The target is bacterial 3-hydroxyacyl-[acyl-carrier-protein] dehydratase FabZ.

Target sequence: MTSDISTLDIKEIVRLLPHRYPFLLVDRILAGEKSKSMIGLKNVSMNEPYFQGHFPSDPIMPGVLILEGMAQVGGILAYYSLPEMIGKKLIYFAGIDKVRFRRPVVPGDQLIFEMTVIKHKGKIWKMAGKATVDSEVVAEAEFMAAFV

Starting minibinder sequence: DAARVRMLRGPANYLKLIWRSDDVDRDPAVLKREVLLVSAMIREQLRKLGAPVEEVDEFMEEVRRGQ

The two are predicted to dock like this:
Amino acid sequence: MTSDISTLDIKEIVRLLPHRYPFLLVDRILAGEKSKSMIGLKNVSMNEPYFQGHFPSDPIMPGVLILEGMAQVGGILAYYSLPEMIGKKLIYFAGIDKVRFRRPVVPGDQLIFEMTVIKHKGKIWKMAGKATVDSEVVAEAEFMAAFV
Amino acid sequence: DAARVRMLRGPANYLKLIWRSDDVDRDPAVLKREVLLVSAMIREQLRKLGAPVEEVDEFMEEVRRGQ
Repeated sequence: MTSDISTLDIKEIVRLLPHRYPFLLVDRILAGEKSKSMIGLKNVSMNEPYFQGHFPSDPIMPGVLILEGMAQVGGILAYYSLPEMIGKKLIYFAGIDKVRFRRPVVPGDQLIFEMTVIKHKGKIWKMAGKATVDSEVVAEAEFMAAFV
Repeated sequence: DAARVRMLRGPANYLKLIWRSDDVDRDPAVLKREVLLVSAMIREQLRKLGAPVEEVDEFMEEVRRGQ
């Protein structure tokens, strides 16, 4: 994989995204290429708030939050590609489609989020998202976003 | 804290997009449960910040009705 960025740690991520606890779902950026792709990481731990009640004897990460993690990597990709938007405009998701959940995600898993630009025209971004654990796909979707 | 309230709108909007999408390969009962769980988490964060929760409550009611 060709990348024009090195890893981004959490301090750098919070400079790009406004998200905070308990809805910041990206721990590290591993690689990326402006306007093309970005790979992020989330460690899933038992101590996360959504495991209260989901489920007492069978902790499973809600699938909708896996998608949120992908969306956040997409937002980082968009801000990294257009840094003049940081602090000035918000990335807004206008559509999520082709959503597939392949396997449950549990505490101890490390999620890898891979976001790829399908099309970028003006302020509009279309992205393909894939989440994996141990190189096996756990979720995928397509996202439509814009700076607003 | 207006900044913290604004950041909660992203996850709230995203849940609406998922719930209203025609192209989600998920058991509707499972999706409903997950959407309500995360909506309740957003609601609690808004409440702690002293922000209005009516929009989240209306959405949660929409989800409970299956629409």

Every structure and binding effect here is predicted by computation, and none is measured in a laboratory.

We begin with Ser21→Trp, which makes predicted binding much weaker. Ser21, in a binder loop, hydrogen-bonds to the backbone of target Ile96. Tryptophan gives up that bond and only grazes Asp97, while binder Leu17 loses target Phe93 and Ala94. The large ring probably disturbs the fit along this strand.

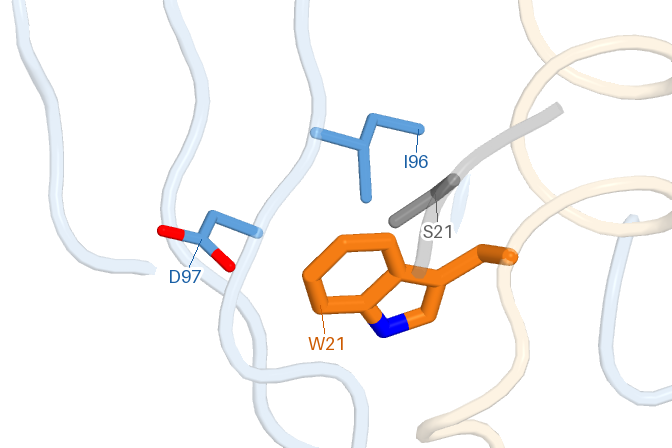
Ser21→Trp near target Ile96 and Asp97, with the old side chain gray, the new one orange and target residues blue. These views use one predicted model apiece and draw its polar contacts as dashes; the discussion ignores those that don't recur across predictions.

Next, Tyr14→Arg with Asp25→Glu in the binder is expected to lower affinity sharply. Tyr14, on the first helix, lies against target Val64, Leu67, Glu68 and Ile96 and hydrogen-bonds to the backbone of Val64 and Glu68. The binder's loop residue Asp25 pairs backbones with target Val99. The variant cannot be placed reliably, so its contacts are unknown.

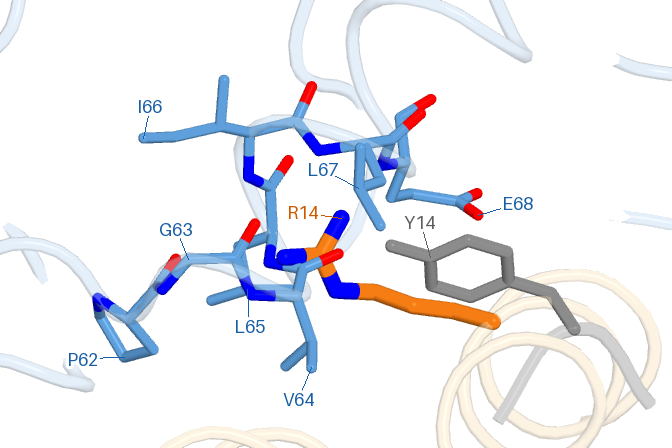
Tyr14→Arg, overlaid on the earlier design's pose, near target Val64, Leu67 and Glu68.

With Tyr14→Arg alone, the modelled bond with the target is far weaker than in the running best, still the starting design. Again no dependable pose emerges. In this sequence, then, exchanging the aromatic ring for a flexible, charged chain is enough to do the damage.

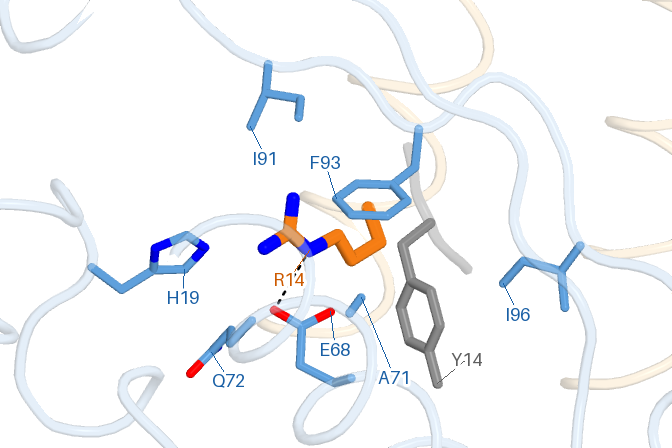
Tyr14→Arg near target Glu68, Phe93 and Ile96.

Within the binder, the Met41→Lys change greatly decreases predicted affinity. Met41 reaches from the second helix into a patch of target Pro22, Phe23, Pro49 and Tyr50. The lysine variant has no trustworthy placement, plausibly because burying a charge among these rings is costly.

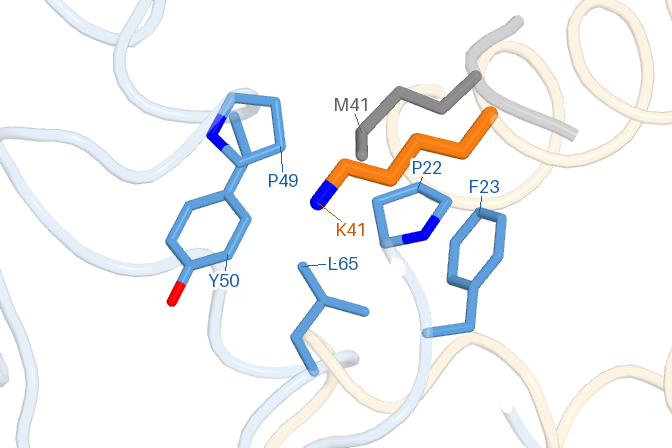
Met41→Lys, overlaid on the earlier pose, near target Pro22, Phe23, Pro49 and Tyr50.

The binder is now changed by Glu34→His and Val38→Lys. What follows for predicted binding is severe impairment. On the second helix, Glu34 hydrogen-bonds to the backbone of target Gly63 and Val64, and Val38 touches target Leu65. With the variant's position uncertain, we cannot separate losing the carboxylate from putting a charge beside leucine.

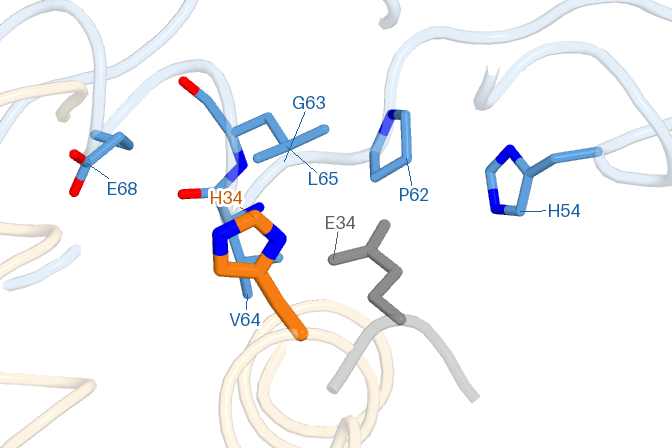
Glu34→His, overlaid on the earlier pose, near target Pro62, Gly63 and Val64.

Pro11→Met makes predicted binding stronger. Proline, in the first helix, hardly reaches target Phe23 and Glu68, whereas methionine rests against both. That longer nonpolar reach, perhaps helped by a more regular helix, seems to outweigh the loss of binder Asn13's bond to target Phe93 and binder Tyr14's contact with target Val64. This becomes the running best.

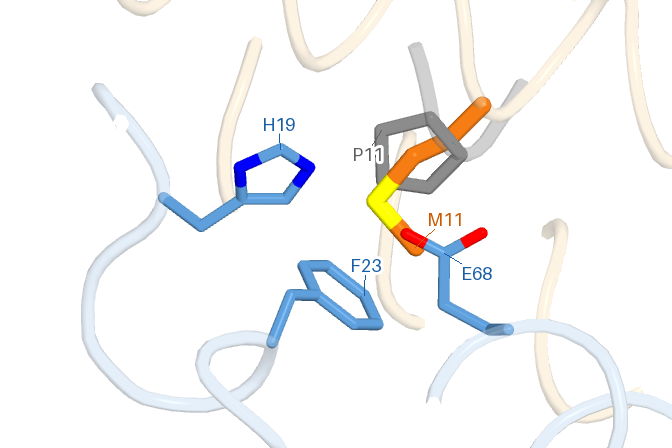
Pro11→Met near target His19, Phe23 and Glu68.

Met11→Tyr with Glu34→Tyr in the binder is expected to lower affinity greatly. Tyr11 keeps methionine's partners and adds target Leu65, but Tyr34 loses target Val64 and the backbone bond to Gly63. Binder Tyr14 also loses target Leu67 and its bond to Glu68. Either new ring could be crowding the site.

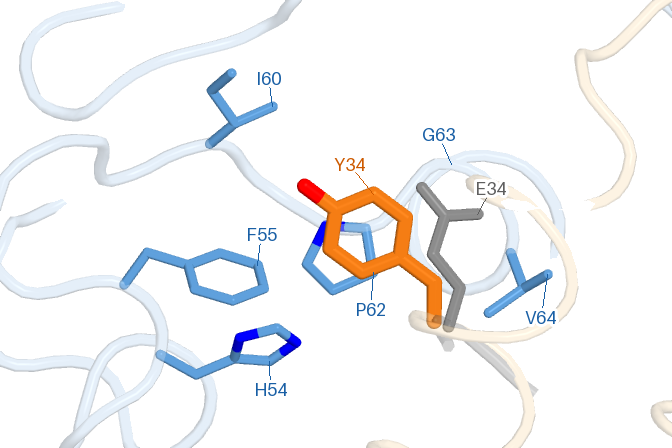
Glu34→Tyr near target His54, Pro62, Gly63 and Val64.

In the Asn13→His variant, the computed bond with the target is about as strong as in the running best. Here Asn13, on the first helix, only brushes target Tyr92. Histidine leans on that ring and hydrogen-bonds to it and to the Phe93 backbone. The added contacts bring no clear benefit, so asparagine stays.

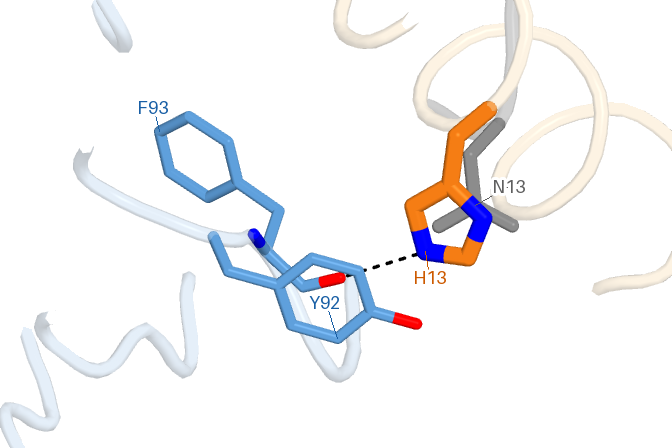
Asn13→His near target Tyr92 and Phe93.

Within the binder, Met11→His and Arg26→Trp together greatly decrease predicted affinity. His11 still meets target Phe23 and Glu68, and Trp26, in the loop, still meets target Phe101. The contacts do not explain this drop, and neither replacement can be singled out.

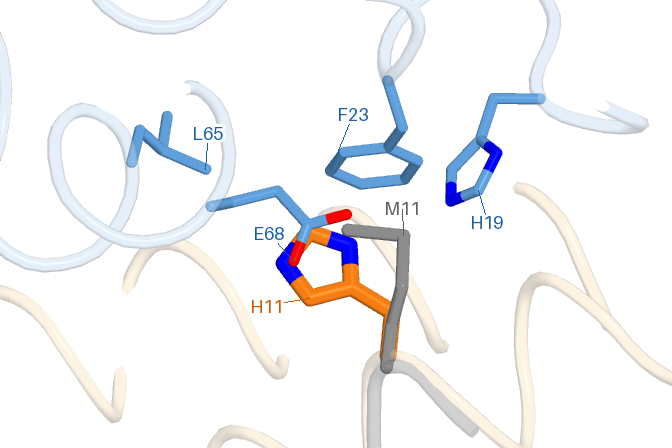
Met11→His near target His19, Phe23 and Glu68.

The next round changes the binder by Ile18→Trp. What follows for modelled binding is a large impairment. Ile18, on the first helix, fits against target Val64, Leu67 and Ile96. Tryptophan adds Gly63 and Phe101 but loses Ile96. It touches more of the target, yet is probably too bulky to sit comfortably.

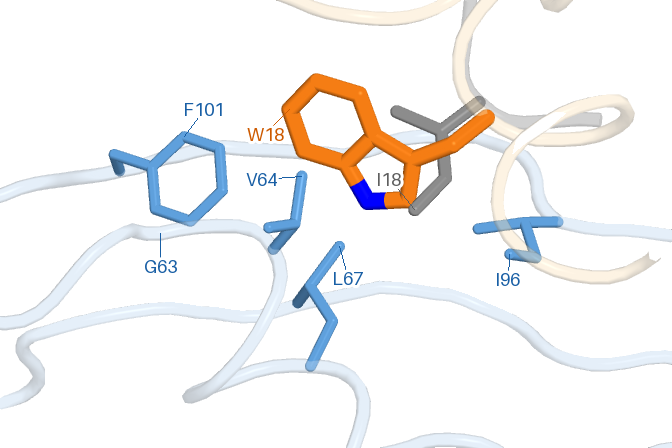
Ile18→Trp near target Val64, Leu67, Ile96 and Phe101.

Leu15→Asp with Arg33→Pro makes predicted binding much weaker. Leu15, on the first helix, covers target Val64, and Arg33, on the second, lies against target Phe55. No convincing complex emerges for the variant. A charge on a nonpolar surface could be responsible, as could a proline interrupting the helix's backbone hydrogen bonds.

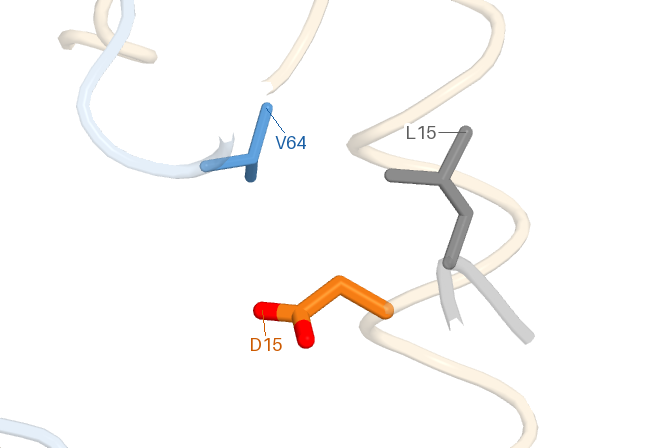
Leu15→Asp, overlaid on the earlier pose, near target Val64.

Tyr14→Arg with Val53→Thr in the binder is expected to raise affinity. Arg14 trades tyrosine's backbone bonds for a salt bridge with target Glu68 and lies along Phe93 and Ile96. Binder Met11 gains target His19, while binder Asn13 and Ser21 gain hydrogen bonds to target Phe93 and Asp97, respectively. A bond to target Lys98 and a contact with Pro22 are lost. Binder position 53, in a loop, has no lasting target contact before or after.

Why does arginine fare so differently now? Met11 may help seat it, or Thr53 may act indirectly, but no variant separates these explanations. Both replacements join Met11 in the running best.

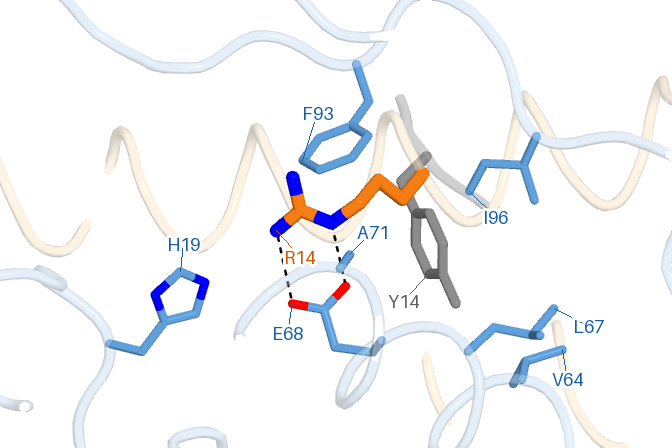
Tyr14→Arg near target His19, Glu68, Phe93 and Ile96.

With Asn13→His on this new background, the predicted bond with the target is about as strong as in the running best. Asparagine already touches target Tyr92 and bonds to the Phe93 backbone. Histidine adds a hydrogen bond to Tyr92, again without evident gain, and is not kept.

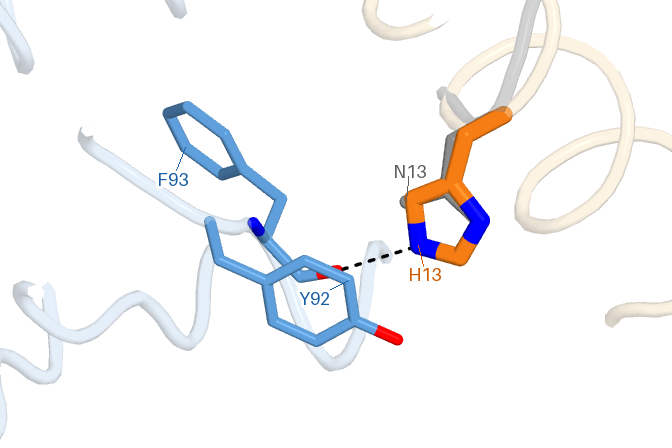
Asn13→His beside target Tyr92 and Phe93.

Within the binder, Asn13→Ile with Arg26→Leu does not appreciably alter predicted affinity. Ile13 keeps target Tyr92 but loses the bond to Phe93, and Leu26 takes over arginine's contact with target Phe101. Simple packing may be enough at both positions.

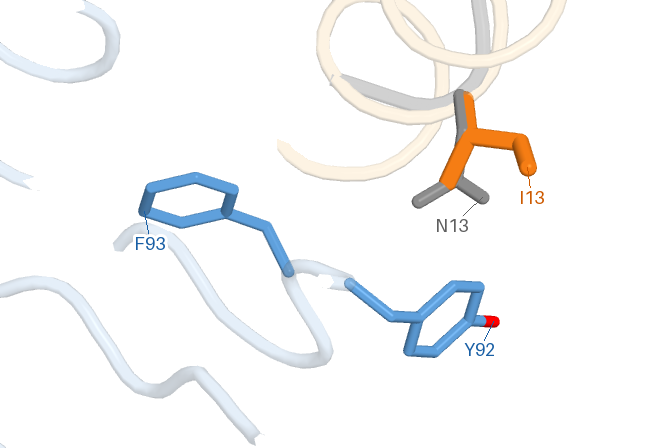
Asn13→Ile near target Tyr92 and Phe93.

The binder is changed by Glu34→Arg. What follows for computed binding is impairment. Arginine hydrogen-bonds to target His54 but gives up the packing against Val64 and the backbone bonds to Gly63 and Val64. Those residues begin a target helix, where exposed backbone NH groups would likely prefer a negative carboxylate.

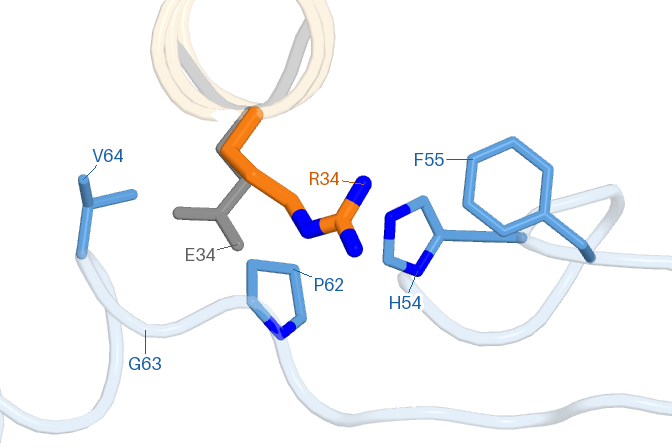
Glu34→Arg near target His54, Gly63 and Val64.

Arg14→Lys makes predicted binding essentially no different. Lysine preserves the salt bridge with target Glu68 and the contacts with Phe93 and Ile96, and adds Ala71. Elsewhere, binder Met11 loses target His19 and binder Glu34 loses target His54. Either long, positive side chain appears to serve, and arginine stays.

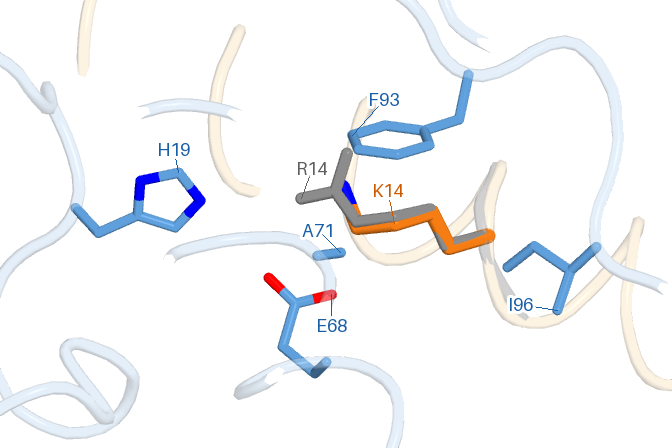
Arg14→Lys near target Glu68, Ala71, Phe93 and Ile96.

Arg26→Met in the binder is expected to leave affinity roughly intact. Methionine rests on target Phe101 as arginine does, suggesting that this loop contact does not depend on charge.

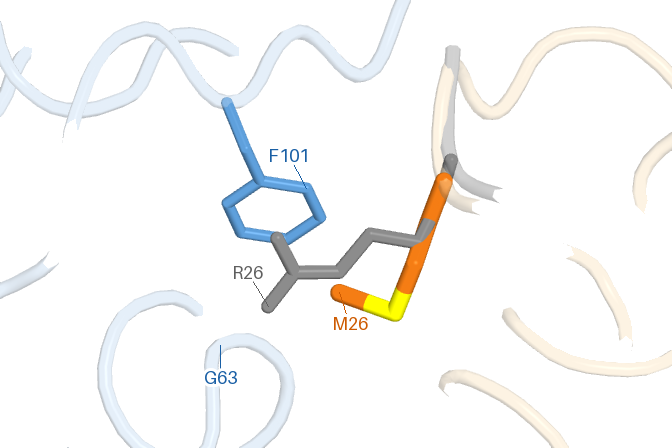
Arg26→Met near target Gly63 and Phe101.

In the Gln45→Ala variant, the modelled bond with the target is about as strong as in the running best. This second-helix position swaps target Pro22 for Phe23, which gains binder Met7 and loses binder Ile42. The contacts reshuffle, and glutamine looks dispensable.

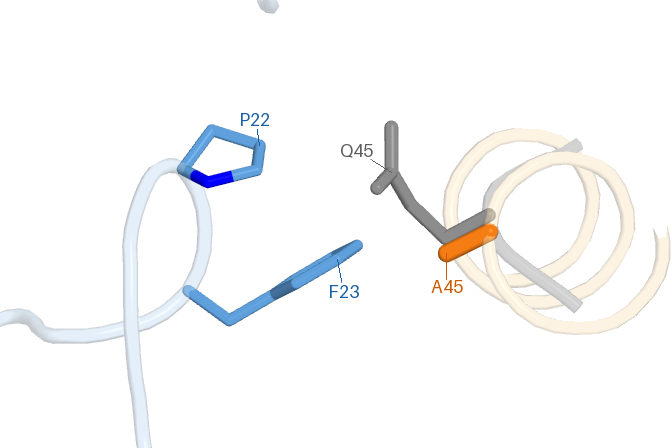
Gln45→Ala near target Pro22 and Phe23.

Within the binder, the Asp25→Glu change hardly alters predicted affinity. Glutamate keeps the backbone pairing with target Val99 and adds a salt bridge to Arg100. That arginine already pairs with binder Asp23, which may be why another acid adds little.

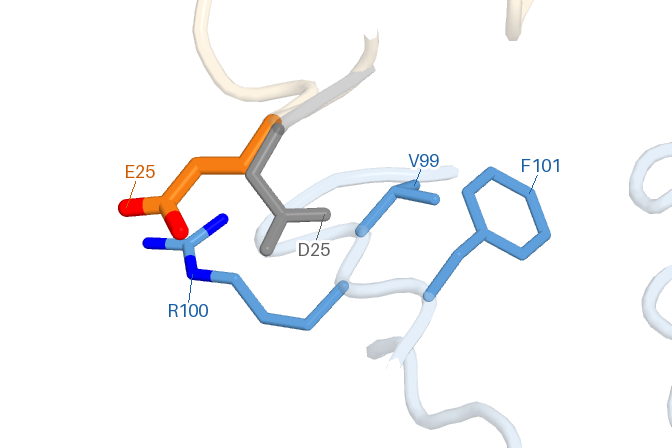
Asp25→Glu near target Val99, Arg100 and Phe101.

The best design overall carries Pro11→Met, Tyr14→Arg and Val53→Thr. It is predicted to bind far better than the start, with a confidently modelled interface.

Final sequence: DAARVRMLRGMANRLKLIWRSDDVDRDPAVLKREVLLVSAMIREQLRKLGAPTEEVDEFMEEVRRGQ

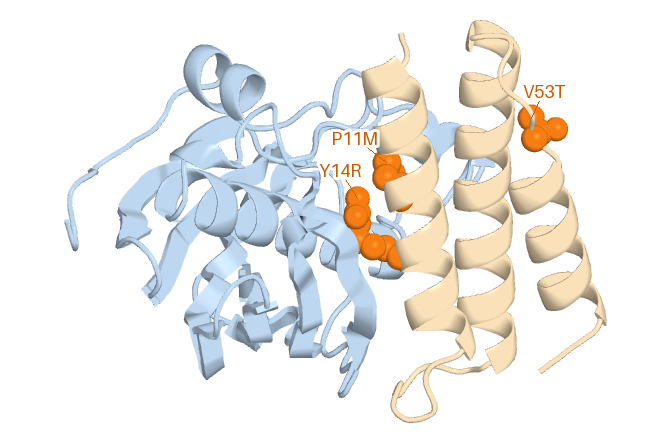
The whole final complex, with the target pale blue, the binder pale orange, and binder Met11, Arg14 and Thr53 as orange spheres.

So what does FabZ want from a binder? On the first helix, the predictions favor methionine at 11 against target Phe23, and aliphatic residues at 15, 17 and 18 over target Val64, Leu67 and the strand around Ile96. At 14 they favor arginine or lysine paired with target Glu68, though only in designs that also carry Met11 and Thr53. On the second helix, they favor glutamate at 34 facing the backbone of target Gly63 and Val64, and methionine at 41 in the patch around target Tyr50. Between the helices, binder Asp23 and Asp25 hold the target backbone around Val99.

Binder positions 13, 25, 26 and 45 accept some variety with no predicted gain. The predictions argue against tryptophan at 18 or 21, lysine at 41 and reversing the charge at 34. Above all, they favor side chains whose size and charge suit their surroundings over those that merely add contacts.